Nanobody changes against the UPF0102 protein ENP46_16745

A tyrosine on one of the target's helices lies among leucines, beside a stretch of strand studded with arginines. This mix of hydrophobic and charged surface is the site on ENP46_16745, a UPF0102 protein from Chloroflexota, and the sequence used here may be a single domain of it. The binder is a nanobody of 124 residues. All structures and rankings come from a computer model's assessment of the interface, with nothing measured.

Target sequence: MMDRRRLGTAGERLAARYLEGQGYRVLARNVRLPPWGEIDLVAERDGTLVLVEVRVRRGHAFGGALASIGPTKRTRMLRTALAYLATLGDAAPPARIDLVAVTLDRAGRPVHIIHITNAVEAE

Starting nanobody: QVQLQESGGGLVQAGESLRLSCAASGGTFSRYAMGWFRQAPGKEREFVASITPTGGGQYAMDFVKGRFTISRDNSKNTLYLQMNSLKPEDTAVYYCAAGRAGYLSDREEEYDYWGQGTQVTVSS

Modelled complex:
Amino acid sequence: MMDRRRLGTAGERLAARYLEGQGYRVLARNVRLPPWGEIDLVAERDGTLVLVEVRVRRGHAFGGALASIGPTKRTRMLRTALAYLATLGDAAPPARIDLVAVTLDRAGRPVHIIHITNAVEAE
Amino acid sequence: QVQLQESGGGLVQAGESLRLSCAASGGTFSRYAMGWFRQAPGKEREFVASITPTGGGQYAMDFVKGRFTISRDNSKNTLYLQMNSLKPEDTAVYYCAAGRAGYLSDREEEYDYWGQGTQVTVSS
Repeated sequence: MMDRRRLGTAGERLAARYLEGQGYRVLARNVRLPPWGEIDLVAERDGTLVLVEVRVRRGHAFGGALASIGPTKRTRMLRTALAYLATLGDAAPPARIDLVAVTLDRAGRPVHIIHITNAVEAE
Repeated sequence: QVQLQESGGGLVQAGESLRLSCAASGGTFSRYAMGWFRQAPGKEREFVASITPTGGGQYAMDFVKGRFTISRDNSKNTLYLQMNSLKPEDTAVYYCAAGRAGYLSDREEEYDYWGQGTQVTVSS
């Protein structure tokens, strides 16, 4: 059985592979933006930057909760994304925030992957 | 067009530190995302770390995480790589690179301008 750190790393690798299989180019991983936080994956498709939050869990427990985003987390994800785009200066292309939720079995194999485009939108 | 020149390489013992510099001229340094790549003898060039135009965001490969720190000083048009706890497997030619697109990337094709490289040799 994987510990939490290895589970998160395995899930992020699977999310990146999933996205590449869907035609995205994964450009960066675990992008640090102190003091705001970290972006799990940064990808690109068709001229749009896609800032990806990855969620990972084992088993087949309530999978819907894995894909939902509460208001506090939504605000933090948006703030971190905006901070990243600000670091690009005038070069920032169009961007969106997606969620990839990965459920793994006990052996670490993917049982289910949910990709939600535009999971967080500015209001 | 920007021109890039690395410096600070050399021969060191395992466990020691080096700081590489990359001086930029001939362009607007602050508009570029910058990266470090390395190429060991007989191997393909590989990504090490990248930093956004303002320096506010950065990405580094796991094999150097915690040991190498990328930074930049836009007032001096200089990119840095602080390399701590060096290992023999870190022996390589290190290249700096600049990308006009301005976003972080570990992909070589996203970088338009390249330095000539500086040799780092880590002996045991």

Numbering runs sequentially along each chain, without an antibody scheme. At the start, the binder's CDR2 meets the target's helical T87 and L88 and its strand residues A28, R29 and R32. CDR3 covers the target's L27, V31, L49, Y84 and L88 and forms salt bridges with its E20 and R25. Every change is in the binder, and each mutant is made from the best design so far and compared with it.

Y103P, in CDR3, ranks better than the starting design. The tyrosine lies against the target's L27, L49 and L88, while proline keeps L27 and L49 and gives up L88. The contacts alone do not explain the gain, though proline may stiffen the loop while still offering a nonpolar ring to the leucines. P103 is carried forward.

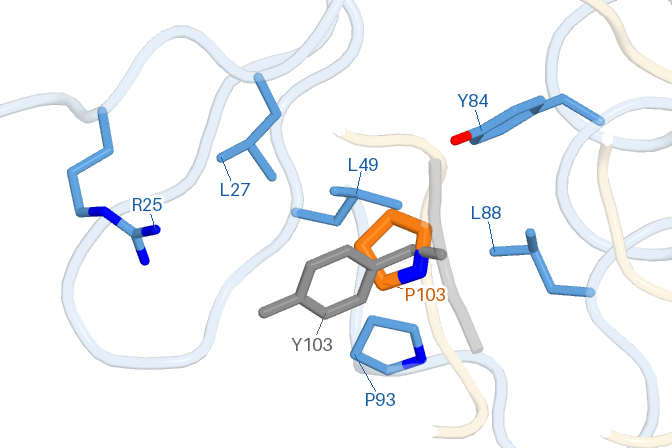
Y103P near the target's L27, L49 and L88, with the old side chain gray, the new one orange and target residues blue. These views use one predicted model apiece and draw its polar contacts as dashes; some don't hold up in repeat predictions, and the text doesn't count them.

G57A, in CDR2, ranks far worse. The glycine only grazes the target's R32, L33 and T87, and with alanine the model cannot place the binder with confidence. Glycine allows close approaches and backbone angles that other residues resist, which may matter here, but there are no reliable new contacts to check this against.

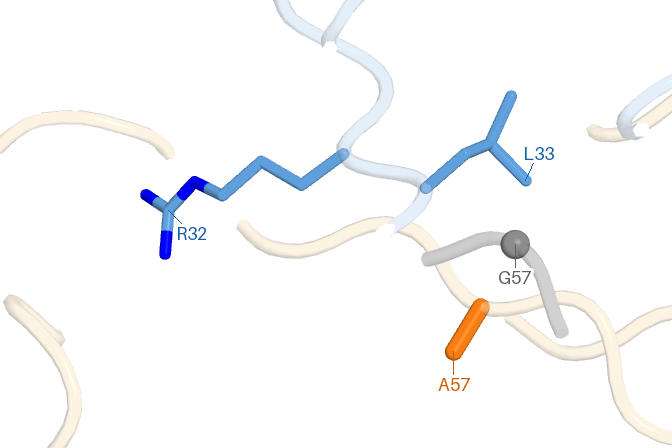
G57A with the target's R32 and L33.

With Q58Y+Y59W, both in CDR2, the mutant ranks better. Position 58 keeps its backbone hydrogen bond to the target's R32, and the tyrosine now also rests against R32 and P34. Tryptophan at 59 covers the target's A28 and R29, as the tyrosine did, and extends to V31. Flat rings suit proline, valine and the long stem of arginine, so either change could help. Both are kept.

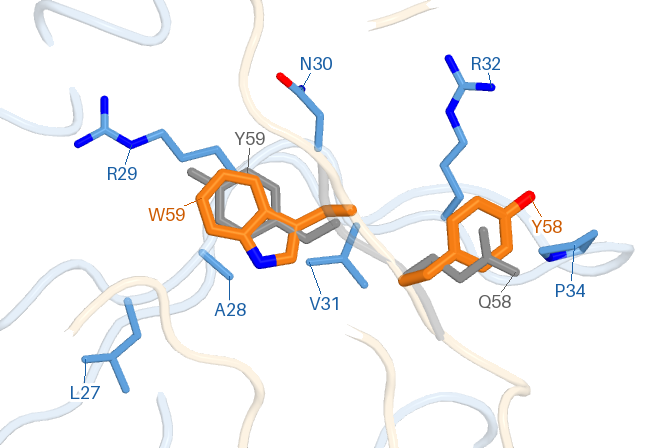
Q58Y+Y59W beside the target's A28, R29, V31, R32 and P34.

The CDR2 pair G56P+Y58L ranks worse. G56 brushes the target's R32, L33, P34 and T87, whereas proline brushes only T87. L58 loses the backbone bond to R32 and the contact with P34, staying only loosely near R32. The binder's T54, W59 and S105 gain hydrogen bonds to the target backbone, apparently too little to make up for the looser hold around R32.

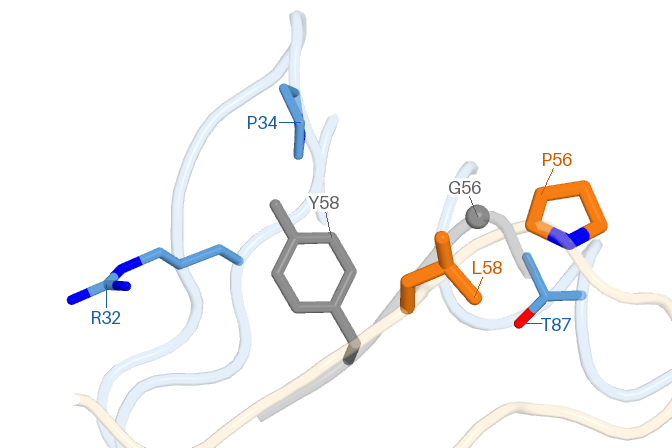
G56P+Y58L with the target's R32, P34 and T87.

Y58A on its own ranks far worse. The backbone bond to the target's R32 survives, but a methyl group cannot replace the ring lying against R32 and P34. This suggests that the side chain at 58 contributes a good deal beyond what its backbone provides.

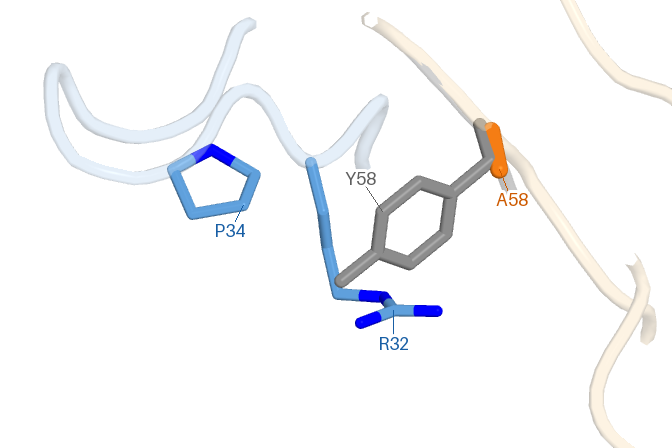
Y58A next to the target's R32 and P34.

L104V, in CDR3, leaves the ranking about the same. Leucine contacts the target's V31 and Y84 and hydrogen-bonds to Y84 through its backbone. The shorter valine keeps V31 and that bond but no longer nestles against Y84, while the binder's T54 gains a bond to the backbone of the target's T87. A smaller aliphatic residue seems tolerable, and with no gain L104 stays.

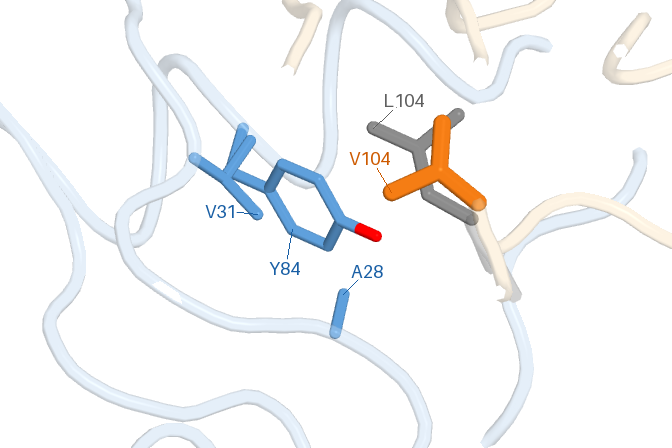
L104V with the target's A28, V31 and Y84.

Combining G56V in CDR2 with R107K in CDR3 gives a mutant that ranks far worse. R107 forms a salt bridge with the target's E20, bonds to the backbone of V26 and leans on L27, although it sits near the like-charged R25. Lysine keeps the positive charge but merely skims V26 and L27. V56 settles against the target's T87, and the binder's Y58 loses both its backbone bond and its packing with R32. New bonds to the backbone of the target's T87 and D90 do not compensate. Both loops are disturbed, so the blame cannot be divided.

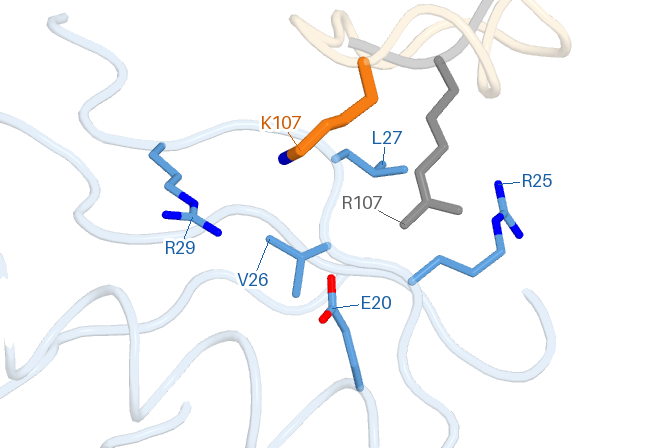
R107K near the target's E20, R25, V26 and L27.

T54S+L104V, spanning CDR2 and CDR3, ranks worse. Serine keeps the threonine's backbone bond and packing with the target's T87, and valine again loses side-chain contact with Y84. Since L104V alone is about neutral, suspicion falls on the missing methyl at 54 or on the combination. The contacts at 54 show no reason for it.

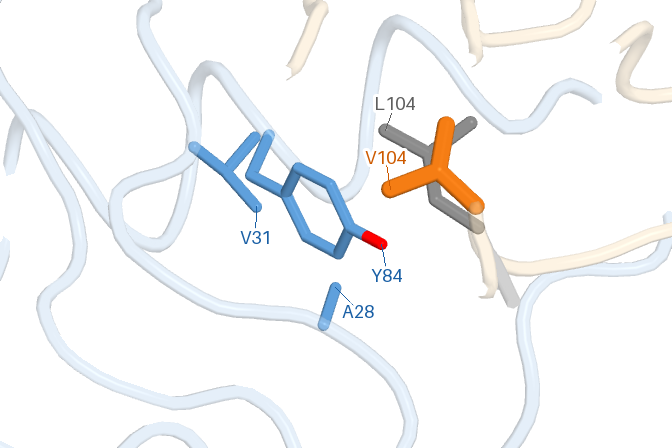
L104V, from the T54S+L104V mutant, beside the target's V31 and Y84.

L104W+R107A, both in CDR3, ranks far worse, and the model finds no dependable placement for the binder. Tryptophan may be too bulky for the leucine's place by the target's V31 and Y84, and alanine cannot make the arginine's side-chain bonds to E20 and V26. Either could be responsible.

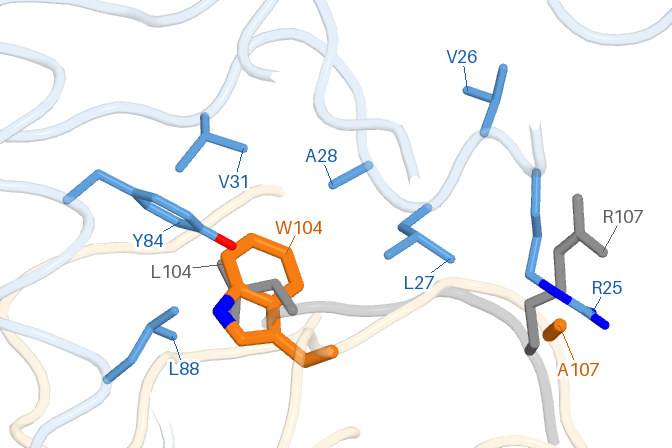
L104W+R107A with the target's R25, V26, L27, V31 and Y84.

As a single change, R107Y ranks worse. Tyrosine still leans on the target's L27 and removes the like-charge pairing with R25, but the salt bridge to E20 and the bond to the V26 backbone disappear. Those polar contacts appear to be worth more than relief from the repulsion.

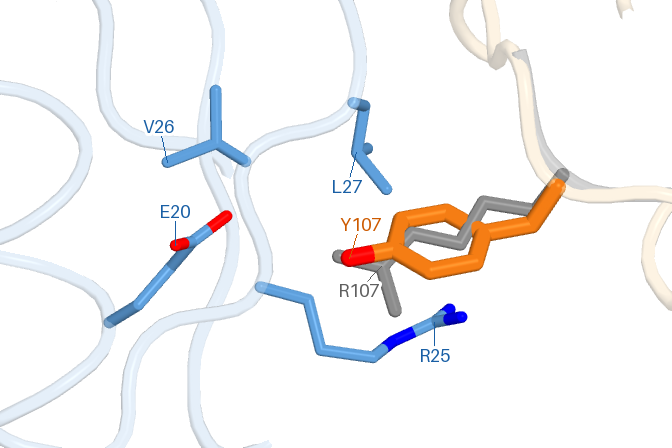
R107Y among the target's E20, R25, V26 and L27.

Y58L, this time with G56 left in place, ranks far worse. Leucine retains the backbone bond to the target's R32 but not the packing against R32 and P34, and extra bonds from the binder's T54 and W59 to the target backbone do not rescue it. Hydrophobic character alone seems insufficient at 58. Why the drop is milder alongside G56P is unclear.

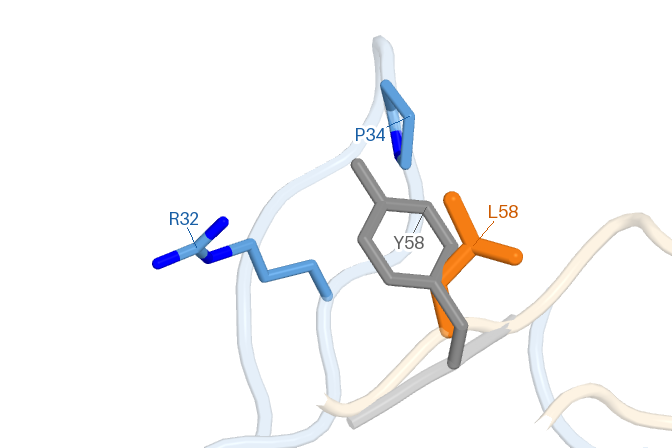
Y58L beside the target's R32 and P34.

E110Y, in CDR3, ranks better. Glutamate offers a salt bridge to the target's R25. Tyrosine trades it for hydrogen bonds to R25 and E44 and lies against R25, L27 and E44. Its hydroxyl can both donate and accept, which suits neighbors of opposite charge, and its ring covers nonpolar surface, so the broader fit probably outweighs the lost ion pair. Y110 joins the best design so far.

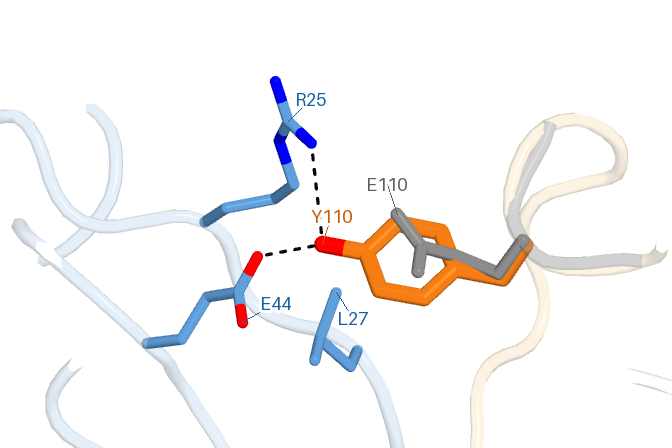
E110Y with the target's R25, L27 and E44.

Repeated with Y110 present, Y58L again ranks far worse. The backbone bond to the target's R32 holds while the ring's contacts with R32 and P34 vanish. The binder's W59 picks up the target's L27 and the R29 backbone. In the binder framework, D62 loses a salt bridge to the target's R13 and K65 moves away from the like-charged R32. The improvement in CDR3 does not appear to make the ring at 58 dispensable.

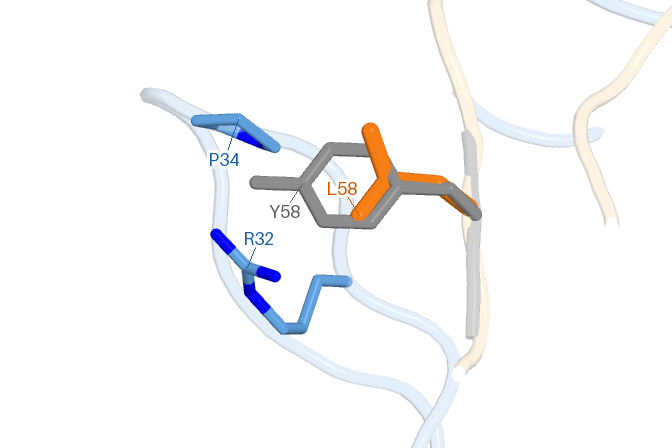
Y58L in the Y110 background, near the target's R32 and P34.

For G57A+Y58Q, in CDR2, the ranking is worse. Alanine now fits against the target's L33 and Y84, where glycine makes only glancing contacts nearby. Glutamine keeps the backbone bond to R32 but loses the ring's packing, and the salt bridge from the binder's D62 to the target's R13 goes too. Alanine can therefore be accommodated at 57 in this setting, so its earlier result is unlikely to reflect a simple lack of room.

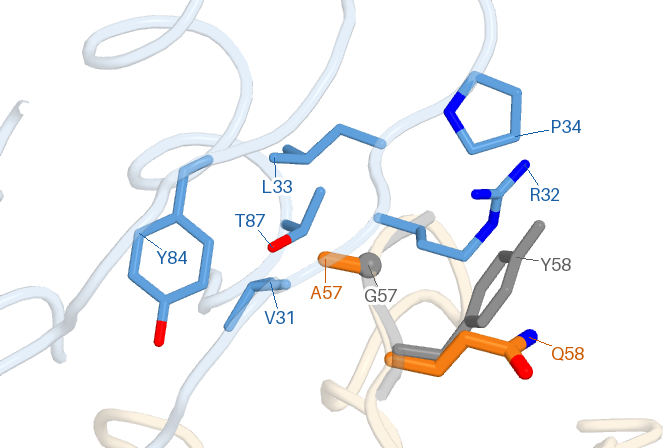
G57A+Y58Q with the target's R32, L33, P34 and Y84.

G99R, in CDR3, ranks about level with the best design so far. Neither glycine nor arginine makes a lasting contact with the target, which probably explains the indifference, although the binder's P103 slips off the target's L27. The change is not kept.

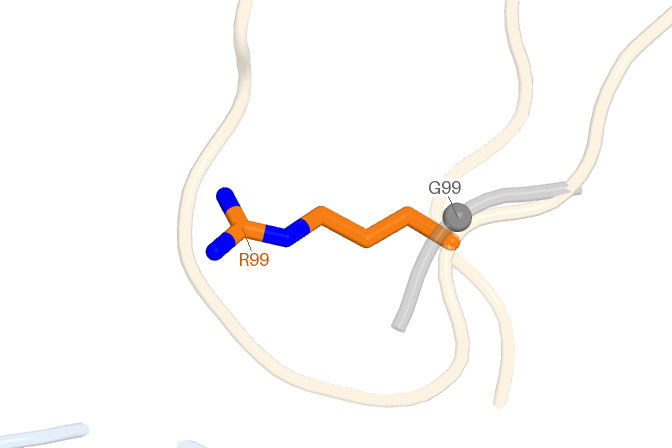
G99R, with no target residue close enough to be drawn.

Another CDR3 change, S105R, ranks far worse. Serine hardly reaches the target's L27, whereas arginine forms a salt bridge with its E44. Meanwhile the binder's Y110 loses its own bond to E44, and R107 loses its packing on R25 and its bond to the V26 backbone. The long side chain seems to compete with its neighbors, costing more than the new bridge returns.

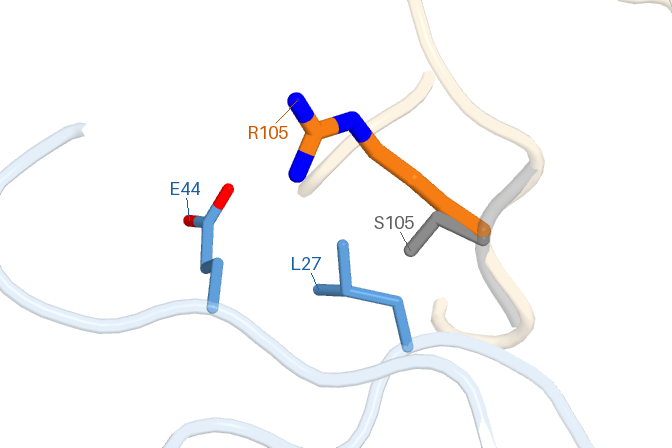
S105R near the target's L27 and E44.

W59Y+G99R, in CDR2 and CDR3, ranks worse. Tyrosine touches the same target residues as tryptophan, A28, R29 and V31, and R99 again has no steady partner. Because G99R alone makes little difference, W59Y is the likelier cause. The larger ring may cover this surface more fully, though the contacts do not show it.

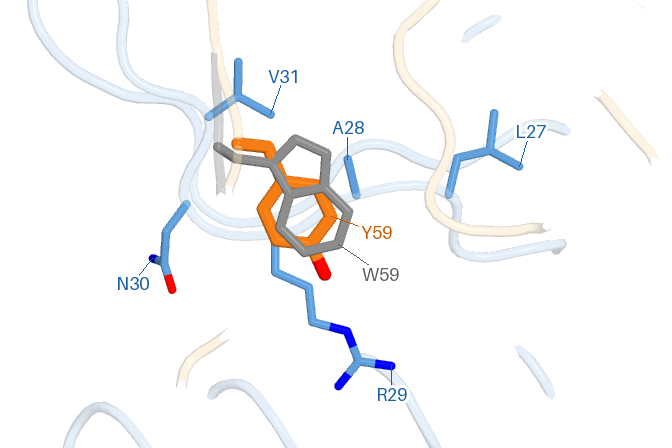
W59Y with the target's A28, R29 and V31.

The best design overall carries Q58Y+Y59W+Y103P+E110Y. It ranks far better than the start, and its predicted interface is confident.

Final nanobody: QVQLQESGGGLVQAGESLRLSCAASGGTFSRYAMGWFRQAPGKEREFVASITPTGGGYWAMDFVKGRFTISRDNSKNTLYLQMNSLKPEDTAVYYCAAGRAGPLSDREEYYDYWGQGTQVTVSS

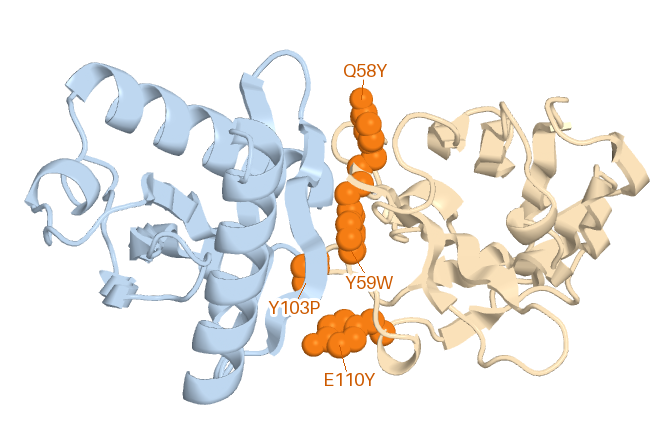
The whole final complex, with the target pale blue, the binder pale orange and the side chains that differ from the start as orange spheres.

The predictions favor a binder that bonds to the target's backbone and covers the neighboring side chains with rings. In CDR2, that means tyrosine at 58 against the target's R32 and P34 and, less certainly, tryptophan at 59 over A28, R29 and V31. The binder's T52, P53 and T54 hold the helix at T87 and L88, and the glycines at 56 and 57 are best retained, since every mutant that replaces one ranks worse, though mostly alongside other changes.

In CDR3, the model favors proline at 103 against the target's L27 and L49, leucine or valine at 104 by V31, and the backbone bond from D106 to L27. Position 107 does best as arginine, reaching the target's E20 and the V26 backbone, and 110 as tyrosine, spanning R25, L27 and E44. The predictions argue against giving up the ring at 58, replacing R107 or putting arginine at 105, where a new salt bridge comes at the expense of the contacts around it.